The target is a type I restriction modification DNA specificity domain-containing protein from Enterobacteriaceae.

Target sequence: MTPYLRVANVHDNEIRTDDIKLMNFTPEEQTLYSLKFGDILLNEGQSLELVGRSAIFRDEIAQVCFQNTLIRLRANESVSNEYILEYFRHCLYSGRFQKAATQTTNIAHLSISRLAPIEFPLPPYKEQVRIVSKIKKLEILCENIKTKLKSAQQTQLHLADALTDTAIN

Starting minibinder sequence: MKVIIIIVSPTDPILSKGGVIRLAAYEVEADDEEAIEKEVEKAKKKFKEEFGLSDDDDIEVNLYRRN

Co-folded model of the target and the binder:
């Protein structure tokens, strides 16, 4: 019995381990489906709600496999795993994964040639690192803006409640 | 001239039942098409050795040329 990850364990840039199931893997299946640090897991084909979730495996669980409802991408050291993750997240947010899911049922049609040279080329490694750094800085800025907007909404809601209480009393 | 050789191995029988994708990039300098072809053959060999693939395994090669 081997622990394994399924669609439910892969969220947007996160692997959750609070509900891990076990199943039998043959030695050949363990070789094929075992996870290593840096592997990227992608849910591309299950539903329009869940399609496009991806995360990097970072040894959250020892000797773990994945269920074949997920796609595992493993890259060599000349490809940044963080860059690939940000590319997959771009596909998620731009709707490209949802469009691809409705255009084909064959996952092999999403080869790197469809992803890299036409719509999102794979640049040299140092440029990949630079792009990831810029994206992370922009994400922090966006989260700061969202936090300020939520605080402003809460202030407006508290003011509305106070005004209502005053009118009743 | 900088050329990025991108090699991917989709395992079609497994992708019909779930997918395993292997990806590599090899950044090389090559000044003409003959030199590019030599670098591509080196990269294919390295890719198959690195990921434990045989000559029969399906691979896809893409080139990205930069001036």
């Amino acid at each position: 019995m081997t622990p394994y990850l399924r669609v439910a364990n892969v969220h947007d840039n996160e692997i959750r381990t609070d509900d891990i199931k076990l199943m039998n893997f043959t030695p050949e299946e363990q070789t094929l489906y075992s996870l290593k640090f840096g592997d990227i897991l992608l849910n591309e084909g299950q539903s329009l709600e869940l399609v496009g979730r991806s995360a990097i495996f970072r040894d959250e669980i020892a000797q773990v496999c994945f269920q074949n409802t997920l796609i595992r991408l493993r890259a060599n050291e000349s490809v940044s795993n963080e860059y690939i993750l940000e590319y997959f997240r771009h596909c998620l947010y731009s709707g490209r994964f949802q469009k691809a899911a409705t255009q084909t049922t064959n996952i092999a049609h999403l080869s790197i040639s469809r992803l890299a040279p036409i719509e999102f080329p794979l640049p040299p490694y140092k440029e990949q690192v630079r792009i990831v750094s810029k994206i992370k800085k922009l994400e922090i800025l966006c989260e700061n803006i969202k936090t300020k907007l939520k605080s402003a909404q809460q202030t407006q809601l508290h003011l509305a409640d106070a005004l209502t209480d005053t009118a009743i009393n | 001239m900088k050329v990025i050789i991108i090699i991917v191995s989709p395992t079609d029988p497994i992708l019909s039942k779930g997918g395993v994708i292997r990806l590599a990039a090899y950044e090389v300098e090559a000044d003409d098409e003959e030199a590019i072809e030599k670098e591509v053959e080196k990269a294919k060999k390295k890719f198959k050795e690195e990921f434990g693939l045989s000559d029969d395994d399906d691979i896809e090669v893409n080139l990205y040329r930069r001036n």

Every structure and outcome described here is a computed prediction, with no laboratory measurement behind it.

The first variant combines I14V, K17L, G19M and R66D, and is predicted to bind about as well as its parent, the starting design. In a binder loop, Leu17 gains contact with target Phe25, Glu29 and Tyr33, while Met19 adds a backbone hydrogen bond to target Leu70 and rests against Ile71 and Ser111. However, the binder shifts, its Ala25 loses a hydrogen bond to target Asn76, and Asp66 gives up the arginine's contact with target Pro124. Gains and losses may cancel, and the parent is kept.

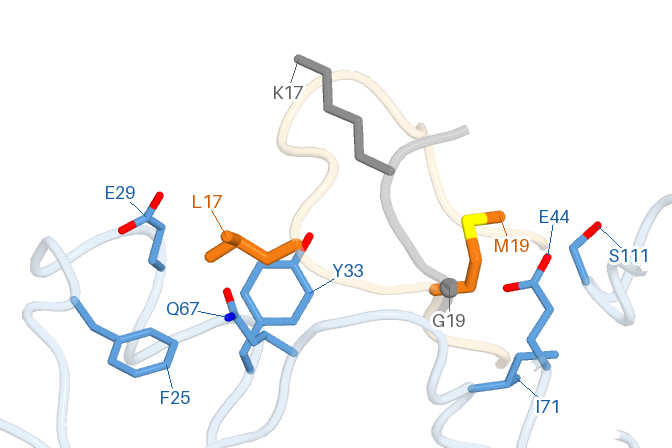
G19M and K17L near target Phe25, Glu29, Tyr33, Ile71 and Ser111, with old side chains in gray, new ones in orange and target residues in blue. Dashes in these pictures mark polar contacts in a single prediction; a bond that most other predictions lack is treated as absent in the text.

With I21P, predicted affinity is far lower. Ile21, in the binder's second strand, lies against target Ile71 and Leu73 and forms backbone hydrogen bonds with Arg72 and Arg74, pairing the two proteins strand to strand. Proline lacks an amide hydrogen and fits poorly in strands, which probably explains why no reliable complex emerges.

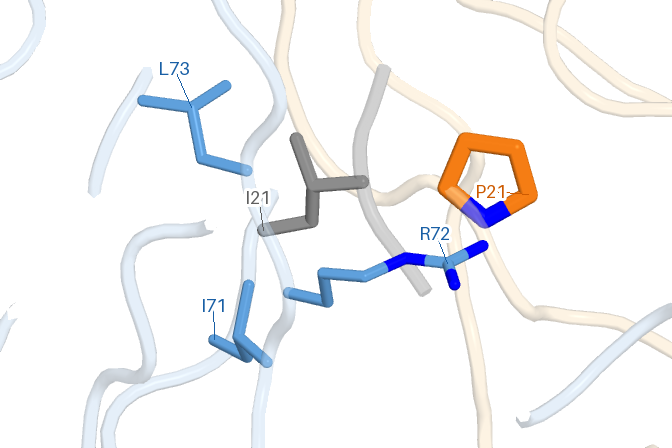
I21P beside target Ile71, Arg72 and Leu73.

Y26F leaves predicted binding essentially unchanged. Either ring at this second-strand position only grazes target Asn76, so the hydroxyl appears to contribute little. Binder Pro13 picks up a contact with target Ser113, but the parent stays.

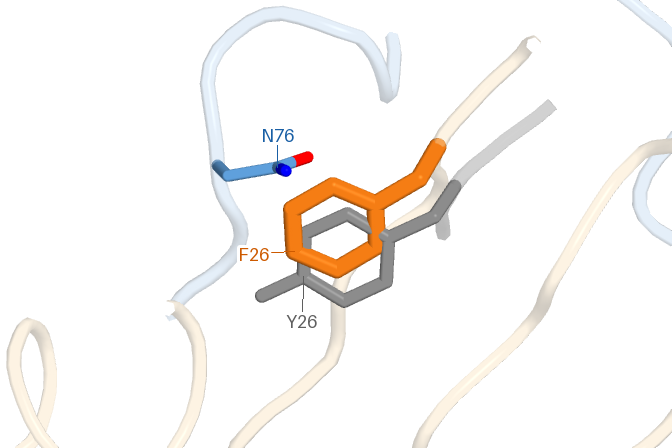
Y26F near target Asn76.

A variant carrying L23A, E27K, E50Q and E60I is predicted to bind more weakly. In the parent, Leu23 of the second strand nestles among target Leu73, Ala75, Val79 and Ile84, a hydrophobic patch that alanine would leave largely unfilled. Binder Glu27 contacts target Pro124 and the Tyr125 backbone, and binder Glu60 hydrogen-bonds to target Ser113. The variant has no dependable placement on the target, and the loss cannot be assigned to one change.

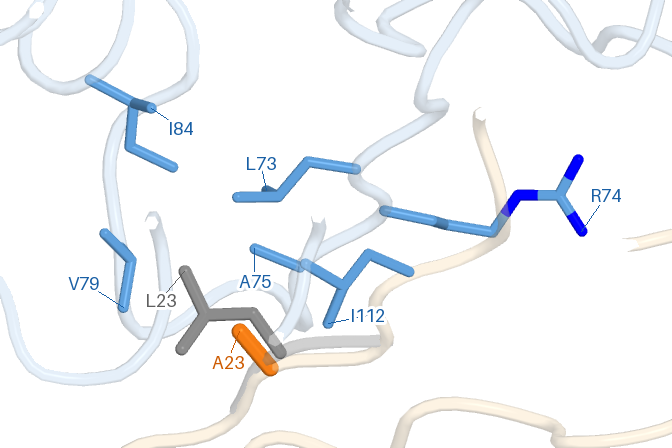
L23A among target Leu73, Ala75, Val79 and Ile84.

The predicted effect of F51K is strongly negative. Phe51 extends from the binder's helix to cover target Arg74 and Ala75. Lysine removes the broad ring and could bring a positive charge close to that arginine, either of which may explain why the binding arrangement becomes uncertain.

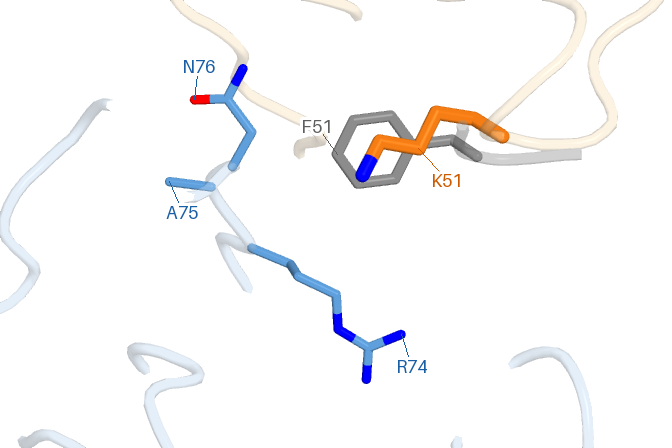
F51K beside target Arg74, Ala75 and Asn76.

A24V is predicted to impair binding. Binder Ala24 sits in the second strand directly against target Asn76. The variant yields no trustworthy structure to inspect, but a branched side chain may crowd a spot that suits a methyl group.

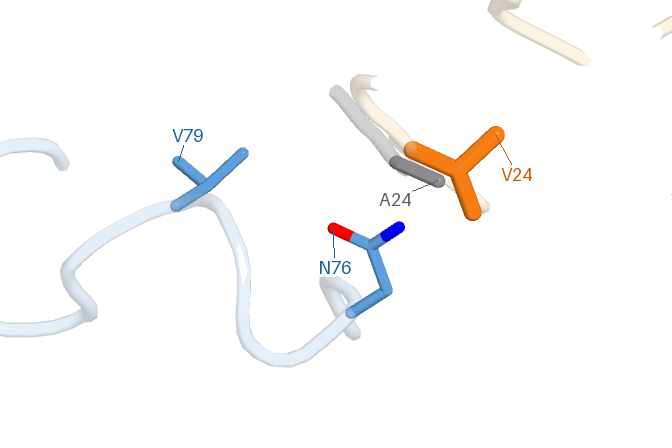
A24V near target Asn76 and Val79.

Together, I6V, L23Y, A24L and R66Y lower the predicted affinity, leaving the complex poorly defined. They shorten the binder's first-strand contact with target Leu122, place a large polar ring in the patch around target Leu73, add bulk against target Asn76 and replace the arginine lying on target Pro124. Crowding at binder positions 23 and 24 is plausible, though neither change is isolated here.

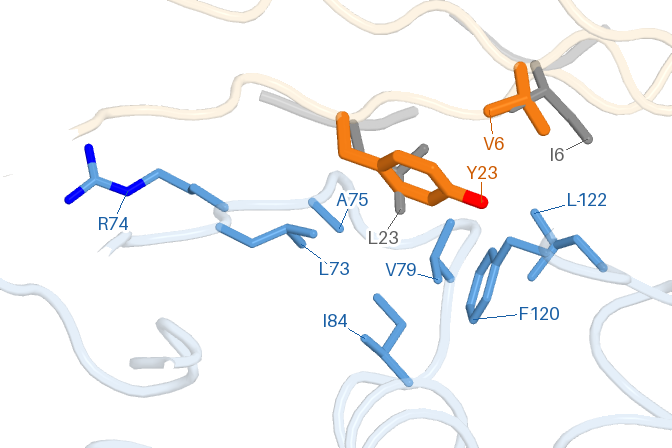
L23Y and I6V with target Leu73, Ala75, Val79, Ile84, Phe120 and Leu122.

The L23E variant is predicted to bind much worse, and finds no convincing position on the target. Glutamate could in principle keep the leucine's backbone hydrogen bonds to target Arg74 and Asn76. The likelier problem is the side chain, since burying a carboxylate among target Leu73, Val79 and Ile84 strips it of water without offering a compensating partner.

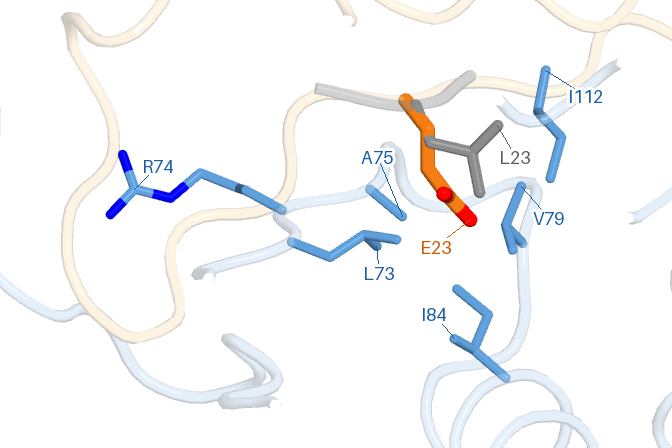
L23E laid onto the parent's pose, among target Leu73, Ala75, Val79 and Ile84.

A24E also reduces predicted affinity sharply. It puts a longer, charged side chain where the binder's alanine meets target Asn76, and no clear complex results. Taken with the valine result, this suggests that the site has little room and tolerates an acidic group especially badly.

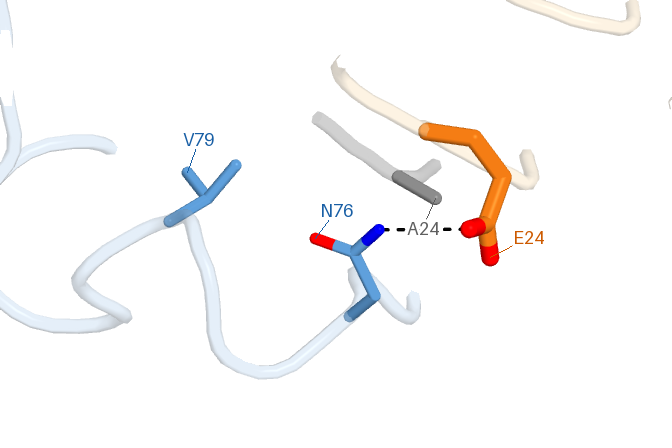
A24E near target Asn76 and Val79.

A25M is predicted to bind more tightly. Binder Ala25, further along the second strand, offers only a backbone hydrogen bond to target Asn76. Methionine keeps that bond and reaches target Ser78, Leu122 and Pro124. Although binder Leu23 loses touch with target Ile84, the flexible, nonpolar side chain seems to repay this by covering surface that alanine cannot reach. This variant becomes the parent.

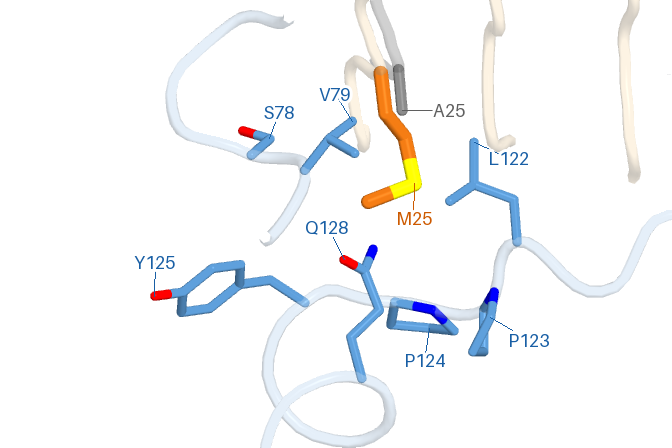
A25M with target Ser78, Val79, Leu122 and Pro124.

On this new parent, V20G makes little difference to predicted binding. The valine, at the start of the binder's second strand, rests on target Leu32 and Arg72, whereas glycine only brushes Arg72. The binder shifts and its Gly19 loses a backbone hydrogen bond to that arginine. The contacts do not explain why these losses cost so little, and the change is not kept.

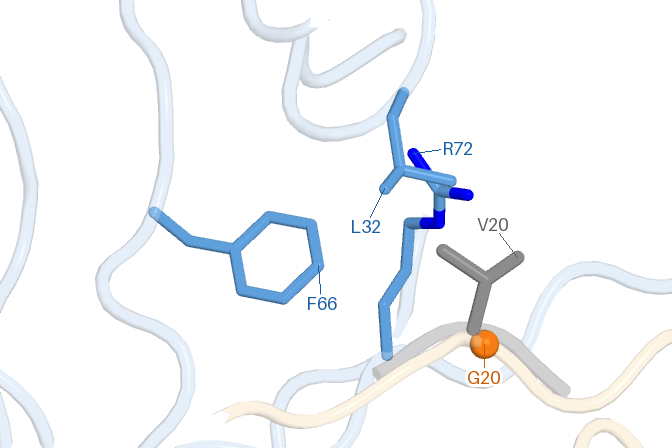
V20G near target Leu32, Phe66 and Arg72.

Predicted affinity also holds level with I21L. The binder's leucine preserves the backbone pairing with target Arg72 and Arg74 and still touches Leu73, though no longer Ile71. An intact strand apparently matters more here than the exact branching of the side chain. The parent retains isoleucine.

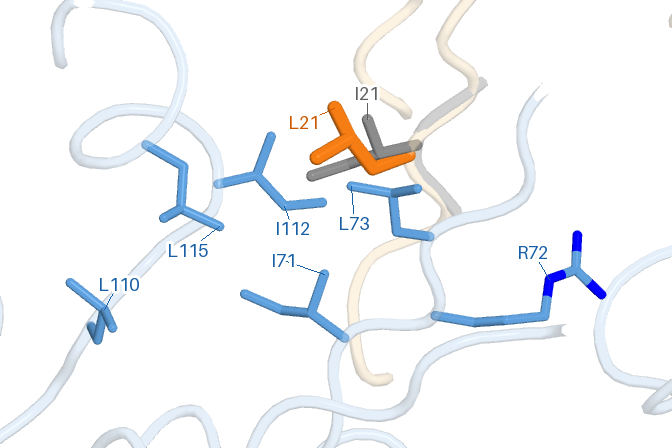
I21L among target Ile71, Arg72, Leu73, Ile112 and Leu115.

The combination of I14H, L23Q, E27L and E50Q is predicted to bind far more weakly, with no reliable docking arrangement. In the parent, binder positions 14 and 50 have little or no target contact, while Glu27 hydrogen-bonds to the backbone of target Tyr125, which a leucine side chain cannot do. Gln23 would put a polar amide among target Leu73, Val79 and Leu122. That makes it a reasonable suspect given L23E, but the other changes may contribute.

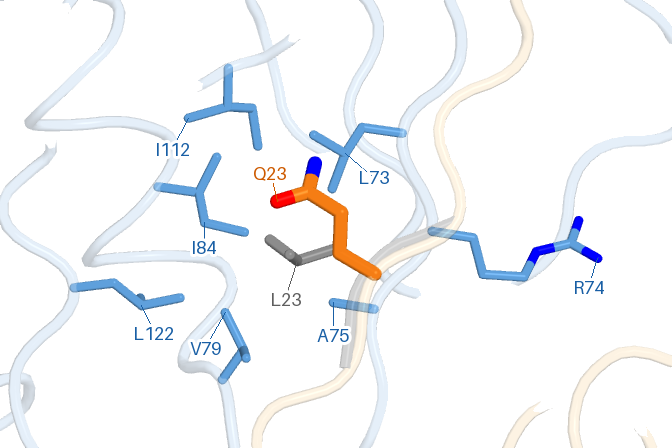
L23Q laid onto the parent's pose, with target Leu73, Ala75, Val79, Ile84 and Leu122.

E60A has a neutral predicted effect and is not carried forward. In the current parent, Glu60 of the binder's third strand no longer holds its hydrogen bond to target Ser113, so shortening it removes no lasting contact. Elsewhere, binder Leu23 gains contact with target Phe120.

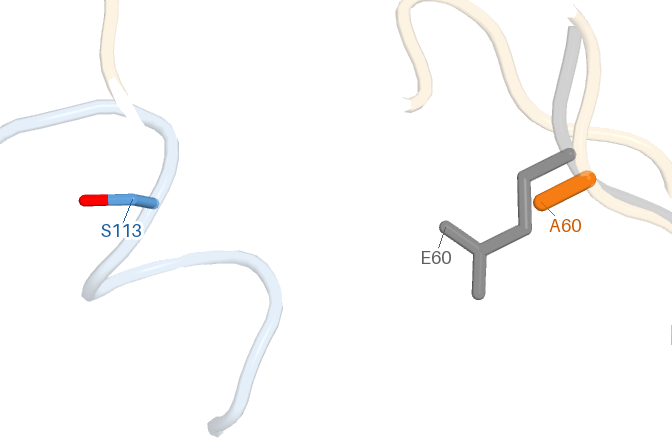
E60A near target Ser113.

V20K is predicted to impair binding severely, and the binder's placement becomes uncertain. The valine it replaces lies against target Leu32 and Arg72. Since glycine is tolerated here, lost packing is an unlikely explanation. More probably, a long, positively charged side chain is unwelcome beside target Arg72 and nearby Arg74.

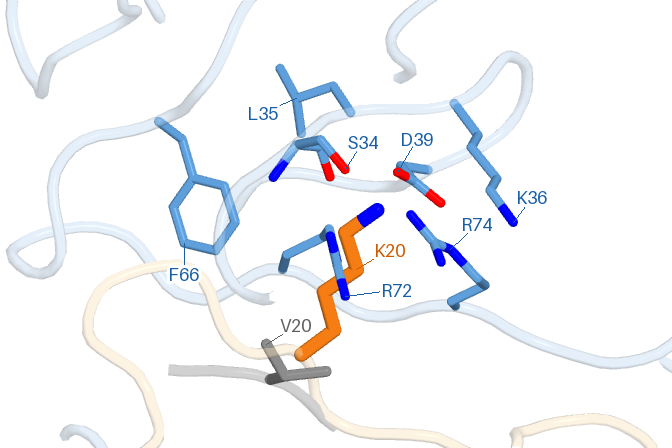
V20K laid onto the parent's pose, near target Lys36, Asp39, Phe66, Arg72 and Arg74.

With I14T, I21V, M25L and E60A together, predicted affinity is about the same. Binder Val21 maintains the strand pairing and its contacts with target Ile71 and Leu73, and also touches Ile112. Binder Leu25 still meets target Ser78 and Leu122 but misses Pro124, while positions 14 and 60 remain without stable target contacts. Conservative nonpolar exchanges along the strand seem acceptable, and the parent is unchanged.

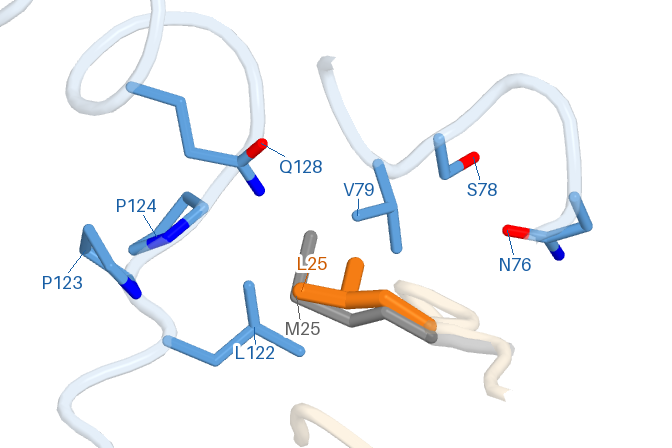
M25L with target Asn76, Ser78, Leu122 and Pro124.

G19N is predicted to improve binding. Gly19, in the loop leading into the binder's second strand, contributes only a backbone hydrogen bond with target Arg72. Asparagine retains this, lies against target Ile71, and adds hydrogen bonds to Glu44 and to the backbones of Asn68 and Leu70. Its short amide can both donate and accept hydrogen bonds, which appears to suit this cluster of polar groups. The new parent carries G19N and A25M.

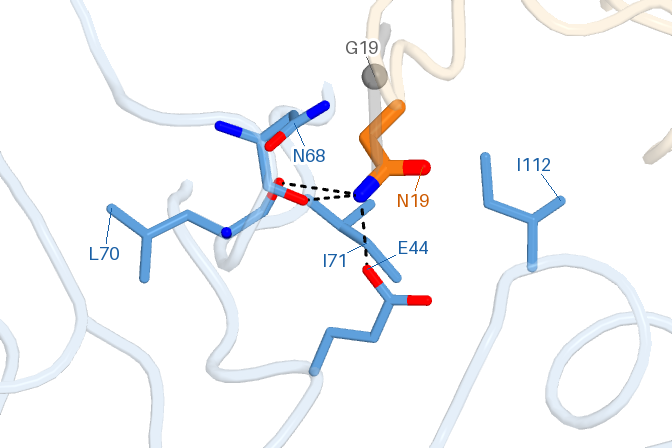
G19N with target Glu44, Asn68, Leu70 and Ile71.

A variant with P13G, V20F, I21V and F51W is predicted to bind worse. Binder Phe20 adds target Leu32 and Tyr33 to the valine's current partners, Phe66 and Arg72, and Val21 keeps the isoleucine's contacts. However, Gly13 loses the proline's hold on target Ile112 and Ser113, Trp51 touches target Ala75 but not Arg74, and binder Glu27 loses its hydrogen bond to target Tyr125. These losses, and perhaps a more mobile loop, may outweigh the added packing, though no single change can be blamed.

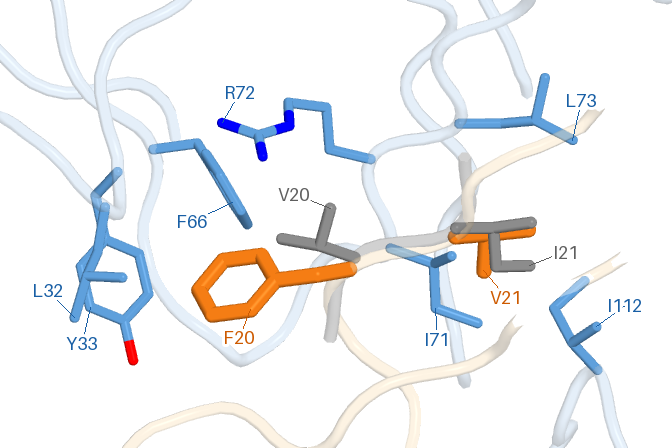
I21V and V20F with target Leu32, Tyr33, Phe66, Ile71, Arg72, Leu73 and Ile112.

Combining V20T, I21L, E60I and N62R gives a higher predicted affinity. Binder Thr20 hydrogen-bonds to target Arg72 and rests against it and Arg74. Leu21 keeps the backbone pairing, but its side chain now meets target Leu115 and Ala116 in place of Ile71, Leu73 and Ile112. Two third-strand positions that lacked stable contacts also engage: Ile60 touches target Ala116, and Arg62 lies along target Glu119 and hydrogen-bonds to the Pro117 backbone. Binder Val8 gains target Ala116 and Phe120, while binder Glu27 loses its bond to Tyr125 and Phe51 leaves Arg74. The broader coverage probably helps, but credit belongs to the group, and all four changes are kept.

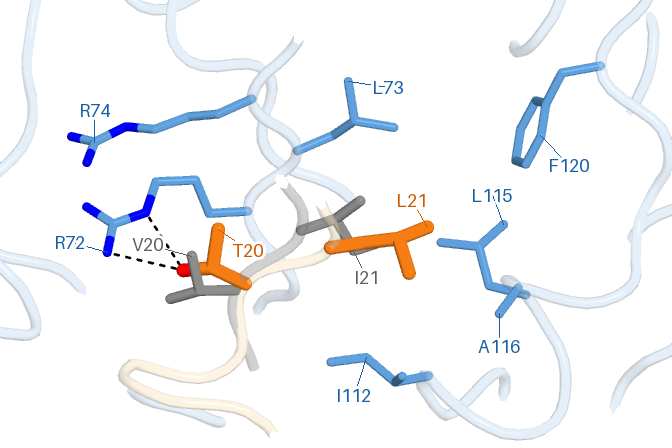
I21L and V20T with target Arg72, Leu73, Arg74, Leu115, Ala116 and Phe120.

This last variant is the best overall. It carries G19N, V20T, I21L, A25M, E60I and N62R, has a confidently modelled interface, and is predicted to bind far more tightly than the starting design.

Final sequence: MKVIIIIVSPTDPILSKGNTLRLAMYEVEADDEEAIEKEVEKAKKKFKEEFGLSDDDDIIVRLYRRN

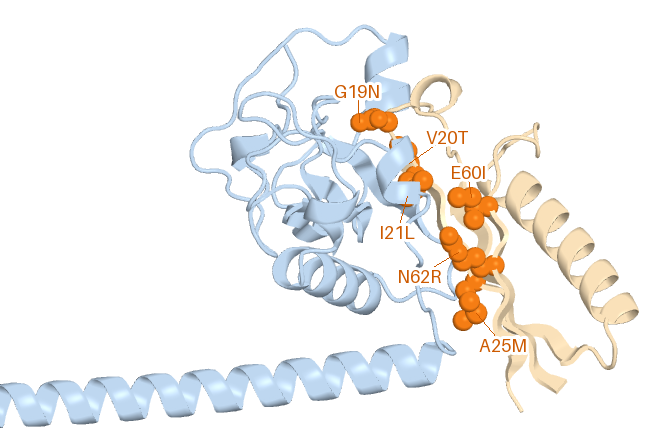
The whole final complex, with the target in pale blue, the binder in pale orange and side chains that differ from the start as orange spheres.

Against this target, the predictions favor a binder strand that pairs with the backbone at target Arg72, Arg74 and Asn76. Along it, binder position 21 suits an aliphatic residue, whether isoleucine, leucine or valine. Position 23 favors leucine in the hydrophobic patch around target Leu73 and Val79, position 24 favors a small alanine, and position 25 favors a longer nonpolar side chain, such as methionine, that reaches target Leu122. Just before the strand, Asn19 supplies hydrogen bonds around target Glu44, and from the helix, Phe51 covers target Ala75. Threonine at binder position 20, isoleucine at 60 and arginine at 62 are favored as part of a group, without separate evidence for each.

The predictions argue against proline in the pairing strand, glutamate at binder position 23, added bulk or negative charge at 24, and lysine at 20 or 51, both of which lie near target arginines. Extra contacts are not enough on their own: the favored designs preserve the backbone pairing and extend it with side chains that match the local polarity of the target.